Engineer: The target is a cytoplasmic protein from Burkholderiales, or possibly one domain of it. Its sequence: MPKLNLIVHGSFLAALLALSGGAALAQDPTKVAPEIYKVTSDNQYARVLDIHLKPGAKSPMHSHPGYVAVALTPCKVRFSTPGGKSQEVEFKSGEASWRDSESHSVENLGTAECHVMNIEVKNATKEKKK

The starting 93-residue minibinder: SMSMEEFIRRFRRYQREQFEREMGEGELSDEEEEIRRAMEKNAGYFETVAEAYEEMREGADPEIRDAFEAALRTLREAFEELLEIARELRRRR

Co-folded model of the target and the binder:
């Protein structure tokens, strides 16, 4: 199906585009940007990050396993991958999107703080070492 | 109104029933196989998020609980979209 017209409300298809090449660094967002990404819950199934990104702020490059992002405020952001591709996405408050494993940076393009929760799914990747 | 626990239980059954109904017969085309894999991946994410929710919900802040519930509803919505694609592919056969 080389021309699959999979336009999925809820961003399922966008999660499938997160392919990174090589041995690029798997940077934990809570370590590279602890002022933005804070752990609020962690159990054997999922780790929940509470995320506050100020207007105009840009996160450093970091990696996620497969996850669901839930916007707690309206957000307009730009995701950028190590390969130089970028995508602008707008979320309404309460809107969720499912994203596959990827490395990216995130820039808040809006005029208000983005408050987001990421639910990282531990069995969505093969990294179960902790 | 329906509790999130009942929502999760009912959706687990619904996934299984719809998956078998739409993908359980005969050999699948390449397009159908792609959708089958996407539905399986979605169901796996739903199950993992549901298990995490069930383990943590009593101790979680209301915002965390609400985020999990939104995630579960979104994963269900994504399943329904994949299911509609599967139905369209079957109609083309």
């Amino acid at each position: 199906m080389p021309k699959l017209n999979l336009i999925v409300h809820g961003s399922f298809l966008a999660a499938l585009l997160a392919l990174s090449g090589g041995a690029a660094l798997a940077q934990d967002p809570t370590k590279v940007a602890p002022e933005i990404y804070k752990v609020t819950s962690d159990n054997q199934y999922a780790r929940v990050l509470d995320i506050h990104l100020k207007p105009g702020a840009k996160s450093p490059m970091h990696s996620h396993p497969g996850y669901v992002a839930v916007a707690l405020t309206p957000c307009k952001v730009r995701f950028s991958t190590p390969g130089g591709k970028s995508q602008e996405v707008e979320f309404k408050s309460g809107e969720a999107s499912w994203r596959d494993s990827e490395s990216h940076s995130v820039e808040n393009l809006g005029t208000a703080e983005c408050h987001v929760m990421n639910i990282e799914v531990k069995n969505a990747t093969k990294e179960k070492k902790k | 109104s329906m509790s999130m626990e009942e929502f999760i239980r009912r959706f687990r059954r619904y996934q299984r029933e719809q998956f078998e109904r739409e993908m359980g017969e005969g050999e699948l085309s390449d397009e159908e196989e792609e959708i089958r894999r996407a539905m399986e991946k979605n169901a796996g994410y739903f199950e993992t998020v549901a298990e995490a929710y069930e383990e943590m919900r009593e101790g979680a802040d209301p915002e965390i609980r609400d985020a999990f519930e939104a995630a579960l509803r979104t994963l269900r919505e994504a399943f329904e979209e994949l299911l509609e694609i599967a139905r369209e592919l079957r109609r083309r056969r």

Where does it sit?

Analyst: Its second and third helices lie across the target's strands, where hydrophobic V48, V68, V70, W98, M117 and I119 are bordered by N43, Q44, Y45 and D100. All structures and binding effects here are computed, not measured.

Engineer: What does M4I+T48L+E51R do to the binder?

Analyst: Predicted binding is greatly improved, making this the incumbent. In helix 2, L48 keeps threonine's contacts with target Y45 and V121, and R51 still lies against that tyrosine. Leucine plausibly suits these nonpolar neighbours better, while I4 in helix 1 has no lasting contact. The pose also shifts, so no single replacement earns the credit.

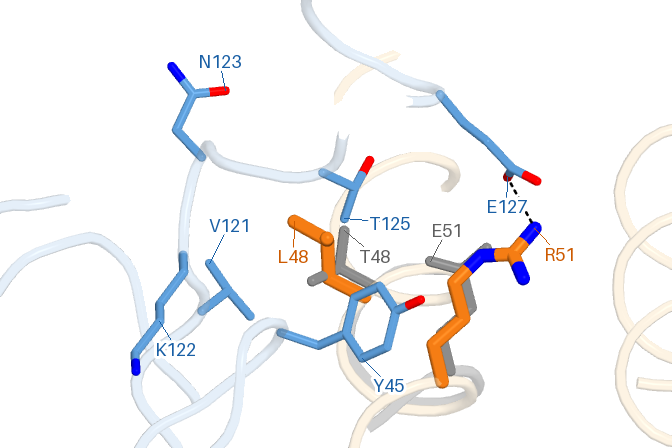
T48L+E51R near target Y45, V121 and E127, with old side chains gray, new ones orange and target residues blue. Here and below, any dashes link polar atoms that lie close in one sampled model; some don't hold up in repeat predictions, and the text doesn't count them.

Engineer: And F68M+L75P+A78L, in helix 3?

Analyst: Predicted affinity falls sharply, and the pose becomes uncertain. In the incumbent, F68 rests on target V48 and I119, L75 on target V68 and W98, and A78 on that tryptophan. Proline may break the helix, and methionine gives up a rigid aromatic ring.

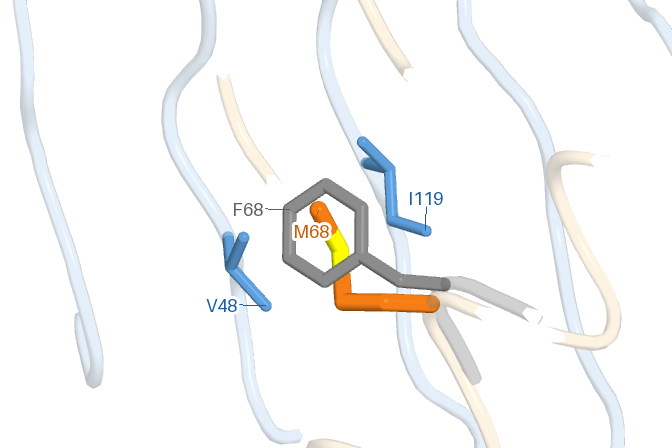
F68M beside target V48 and I119.

Engineer: How does N42G+A71E+R73A fare?

Analyst: It ranks far worse, with no reliable placement. Binder N42 ordinarily touches target W98, A71 meets target V68, and R73 grazes target G94. Glutamate would push a charge against valine, and glycine may loosen helix 2.

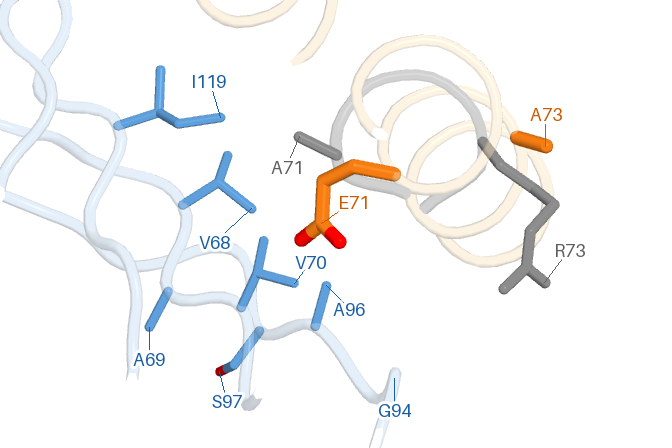
A71E+R73A overlaid on the incumbent's pose, near target V68, V70 and G94.

Engineer: What about V49P+A52L+L75N?

Analyst: The predicted effect is strongly negative, leaving the pose unresolved. Binder A52 sits against target Y45 and A46, its backbone hydrogen-bonded to target N43, so leucine may not fit. Proline could distort helix 2 where V49 skims target I119 and V121, and asparagine makes L75's hydrophobic position polar.

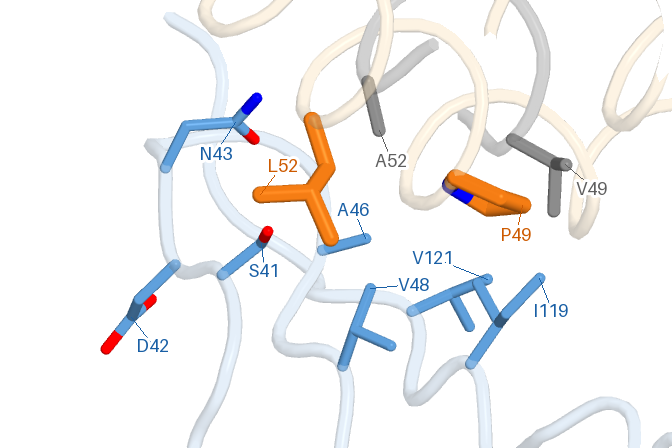
A52L+V49P overlaid on the incumbent's pose, near target N43, A46 and I119.

Engineer: K41I+L48I+M56W?

Analyst: It underperforms badly in silico and has no dependable pose. Isoleucine cannot make binder K41's salt bridge to target D100, and at 48 it branches closer to the backbone. Tryptophan may be too bulky where binder M56 nestles against target S41, D42, N43 and V48.

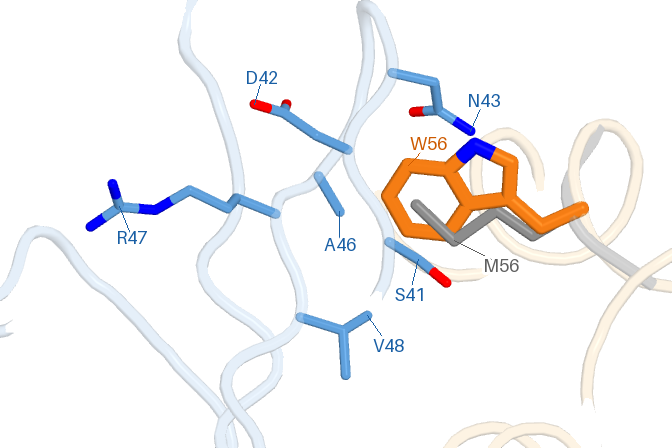
M56W overlaid on the incumbent's pose, near target S41, D42 and V48.

Engineer: What happens with Y45R+E63N?

Analyst: Predicted affinity rises, and both replacements enter the incumbent. Binder R45 keeps tyrosine's contact with target W98 but turns its hydrogen bond to target D100 into a salt bridge, while binder K41 loses its own. N63 in helix 3 retains target L72 and adds M117. As the pose shifts, binder T74 hydrogen-bonds to the backbone of target A96. Arginine seems well suited to an aromatic ring beside an acid, though its share is not isolated.

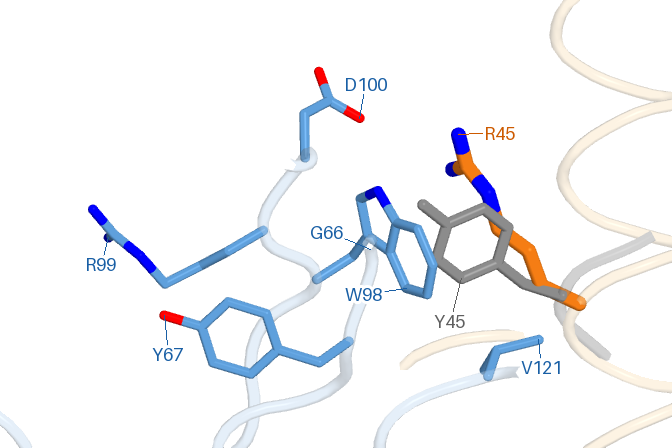
Y45R beside target W98 and D100.

Engineer: And R51Y+M56F?

Analyst: Predicted binding is much reduced. Binder Y51 still touches target Y45, and F56 keeps methionine's neighbours, while binder A70 loses target V70. Rigid rings may fit less well, but the contacts hardly explain so large a drop.

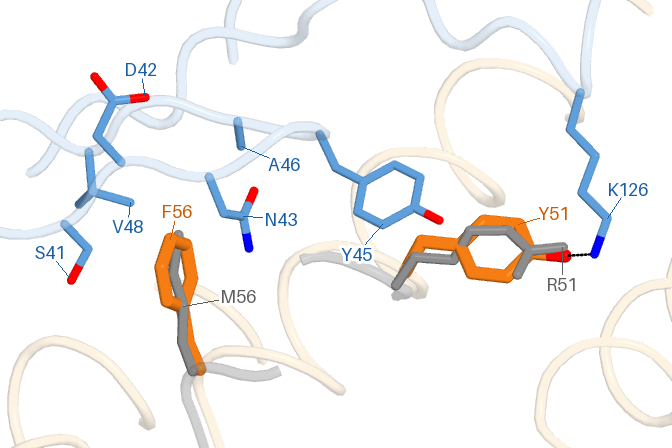
M56F+R51Y near target S41, Y45 and V48.

Engineer: How about A67L+A71D?

Analyst: This design ranks far worse and cannot be placed with confidence. Binder A67 faces target V70 and M117, and A71 faces target V68. Leucine probably crowds that close approach, while aspartate would bury a charge.

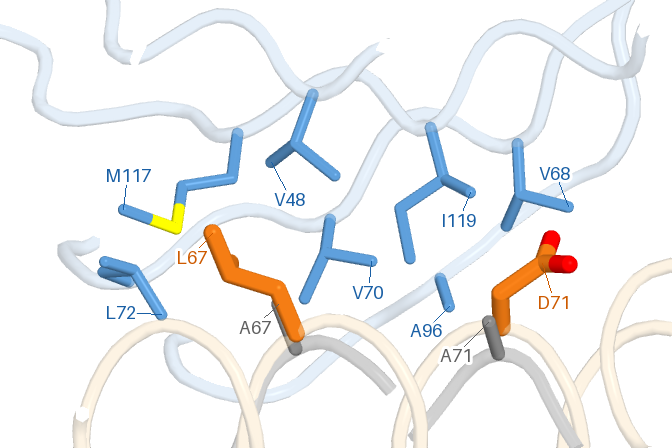
A67L+A71D overlaid on the incumbent's pose, near target V68, V70 and M117.

Engineer: L48I+A52W+A71V?

Analyst: Predicted affinity drops steeply, without a settled pose. Isoleucine reshapes the side chain facing target V121, and both alanines grow, against target Y45 and A46 in one case and V68 in the other. Valine is uncharged, so size may matter at binder 71 too, although tryptophan alone could account for this.

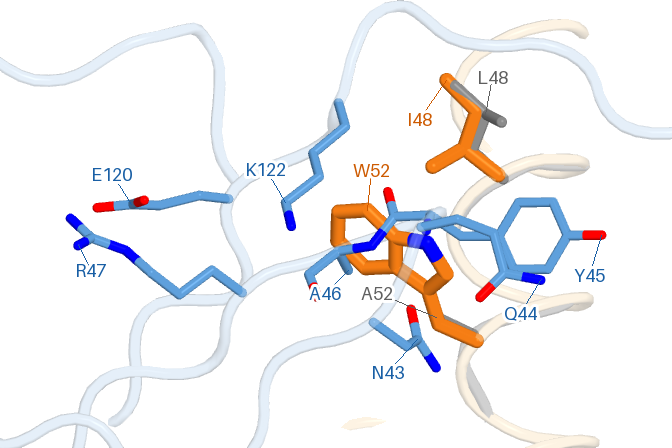
A52W+L48I overlaid on the incumbent's pose, near target N43, Y45 and A46.

Engineer: What does R51M+E55M give?

Analyst: A large negative predicted effect. Both methionines touch target Y45, but binder E55's hydrogen bond to target Q44 disappears. The pose moves, and binder M56, I64 and A70 lose contacts. Nonpolar contact alone seems insufficient along this edge of helix 2.

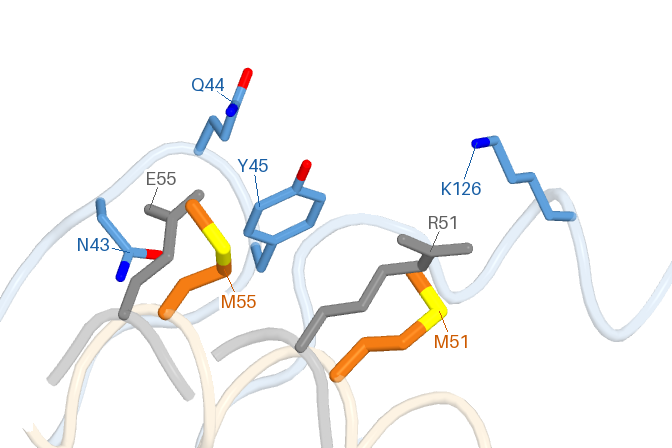
E55M+R51M beside target Q44 and Y45.

Engineer: And I4L+E5K+E55K?

Analyst: It underperforms heavily in silico. Binder positions 4 and 5 stay clear of the target, while K55 keeps target Y45 but lacks the hydrogen bond to Q44. That makes E55K the likeliest cause, since lysine cannot accept a hydrogen bond as glutamate does.

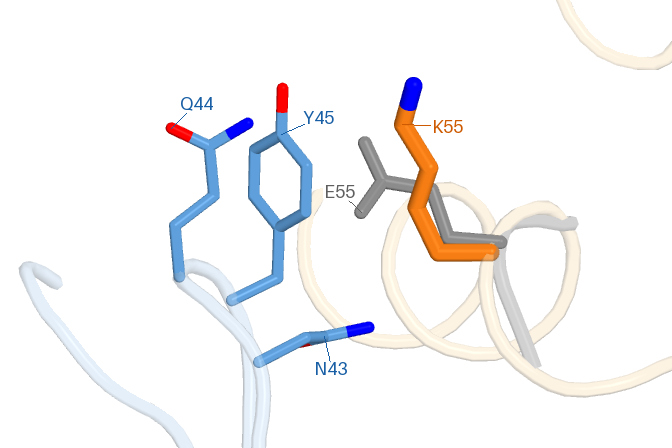
E55K beside target Q44 and Y45.

Engineer: Y14E+R21E+S29T?

Analyst: Predicted binding is essentially unchanged, and the incumbent stays. These binder positions, in helix 1 and the following loop, make no persistent target contact before or after, which probably explains the tolerance.

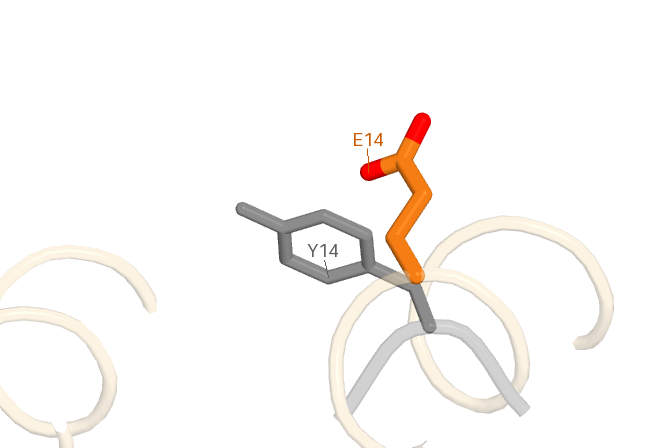
Y14E, with no target residue near enough to draw.

Engineer: What about R45Y+E47D?

Analyst: It ranks far worse. Binder Y45 touches target G66, W98 and V121, but trades the D100 salt bridge for a hydrogen bond. The pose shifts, costing binder T74 its hydrogen bond and M56 some packing. This supports arginine at 45, although D47, which stays off the target, could weaken the helix.

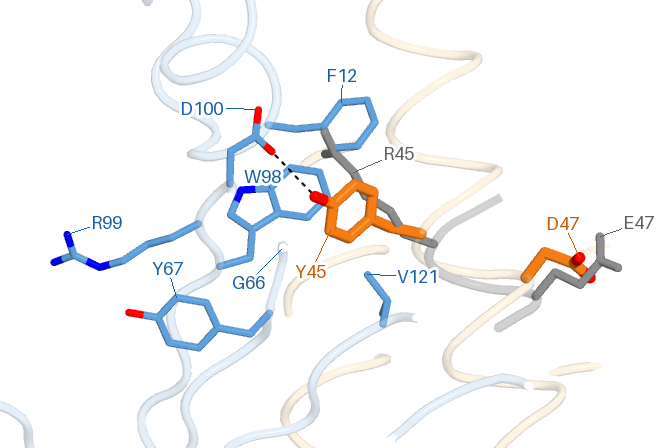
R45Y+E47D near target W98 and D100, with the old binder overlaid on the new pose.

Engineer: And R51P+E55A?

Analyst: Predicted binding is sharply reduced. Both new residues touch target Y45, yet the hydrogen bond to target Q44 goes again, and binder I64 slides from target M117 to T40. Proline may also bend helix 2.

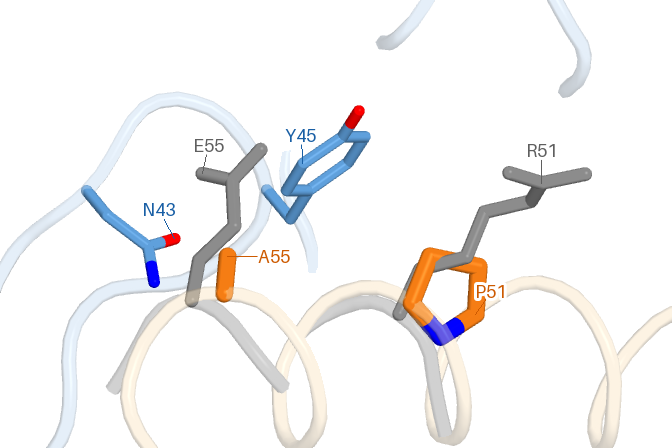
E55A+R51P near target N43 and Y45, with the old binder overlaid on the new pose.

Engineer: How does R45K+I64M+A70M do?

Analyst: Predicted affinity falls. Binder K45 reaches target W98 without the D100 salt bridge, suggesting that positive charge alone is not enough. In helix 3, M64 leaves target M117 for the polar T40 and S41, while M70 keeps target V70 and adds G94.

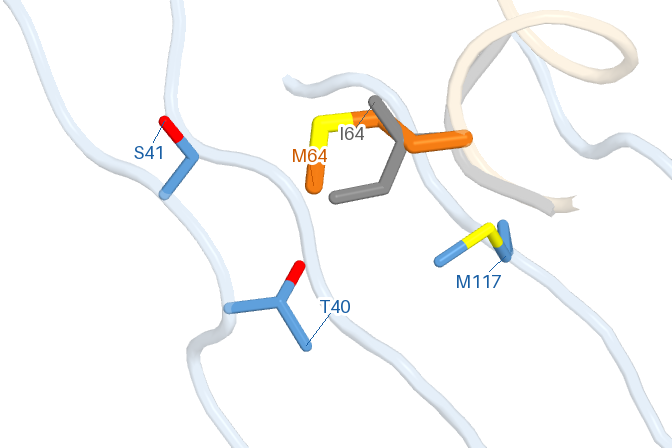
I64M near target T40, S41 and M117.

Engineer: And G26R+I64L+D66R?

Analyst: It outperforms the incumbent in silico and replaces it. Binder L64 exchanges target M117 for V48, another hydrophobic partner. Where D66 has no steady contact, R66 lies against target L72 and hydrogen-bonds to its backbone, a reach that arginine's length allows. R26, in a loop, stays off the target. The gain probably comes from helix 3, but cannot be divided between its replacements.

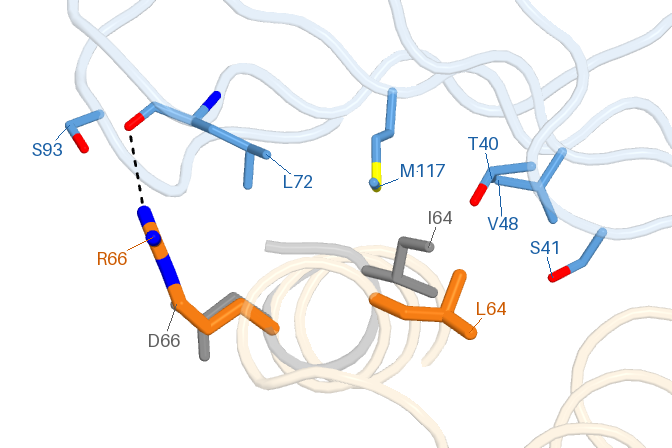
I64L+D66R near target V48, L72 and M117, with the old binder overlaid on the new pose.

Engineer: Which design is best overall?

Analyst: That one, carrying M4I+G26R+Y45R+T48L+E51R+E63N+I64L+D66R. It ranks far better than the start, with a confidently predicted interface. Its sequence: SMSIEEFIRRFRRYQREQFEREMGERELSDEEEEIRRAMEKNAGRFELVARAYEEMREGADPNLRRAFEAALRTLREAFEELLEIARELRRRR

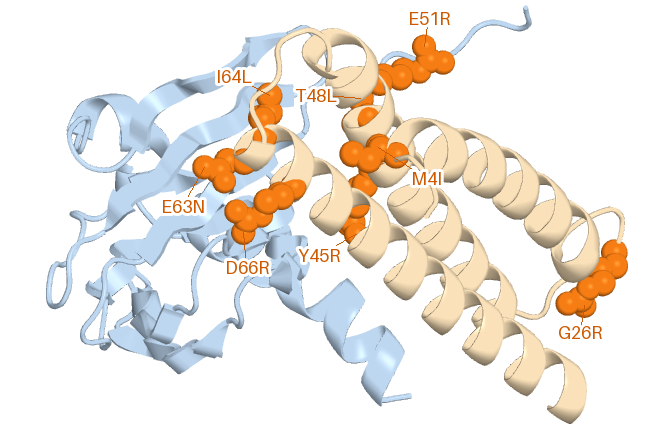
The final complex, target pale blue and binder pale orange, with side chains that differ from the start as orange spheres.

Engineer: So what does this target want from a binder?

Analyst: The predictions favor a close hydrophobic fit with polar anchors around it, though grouped replacements leave individual preferences inferred. On binder helix 2, that means arginine at 45 for target W98 and D100, leucine at 48 for target Y45 and V121, arginine at 51 for target Y45 and E127, glutamate at 55 for target Q44, and flexible methionine at 56 near target V48.

On helix 3, binder L64, F68 and L75 cover target V48, I119 and V68, while binder N63 and R66 meet target L72, and T74 bonds to the backbone of target A96. The predictions favor keeping alanine at binder 52, 67 and 71, and avoiding prolines in these helices, rings at 56, charges against the target's valines, and loss of the polar links to target Q44 and D100.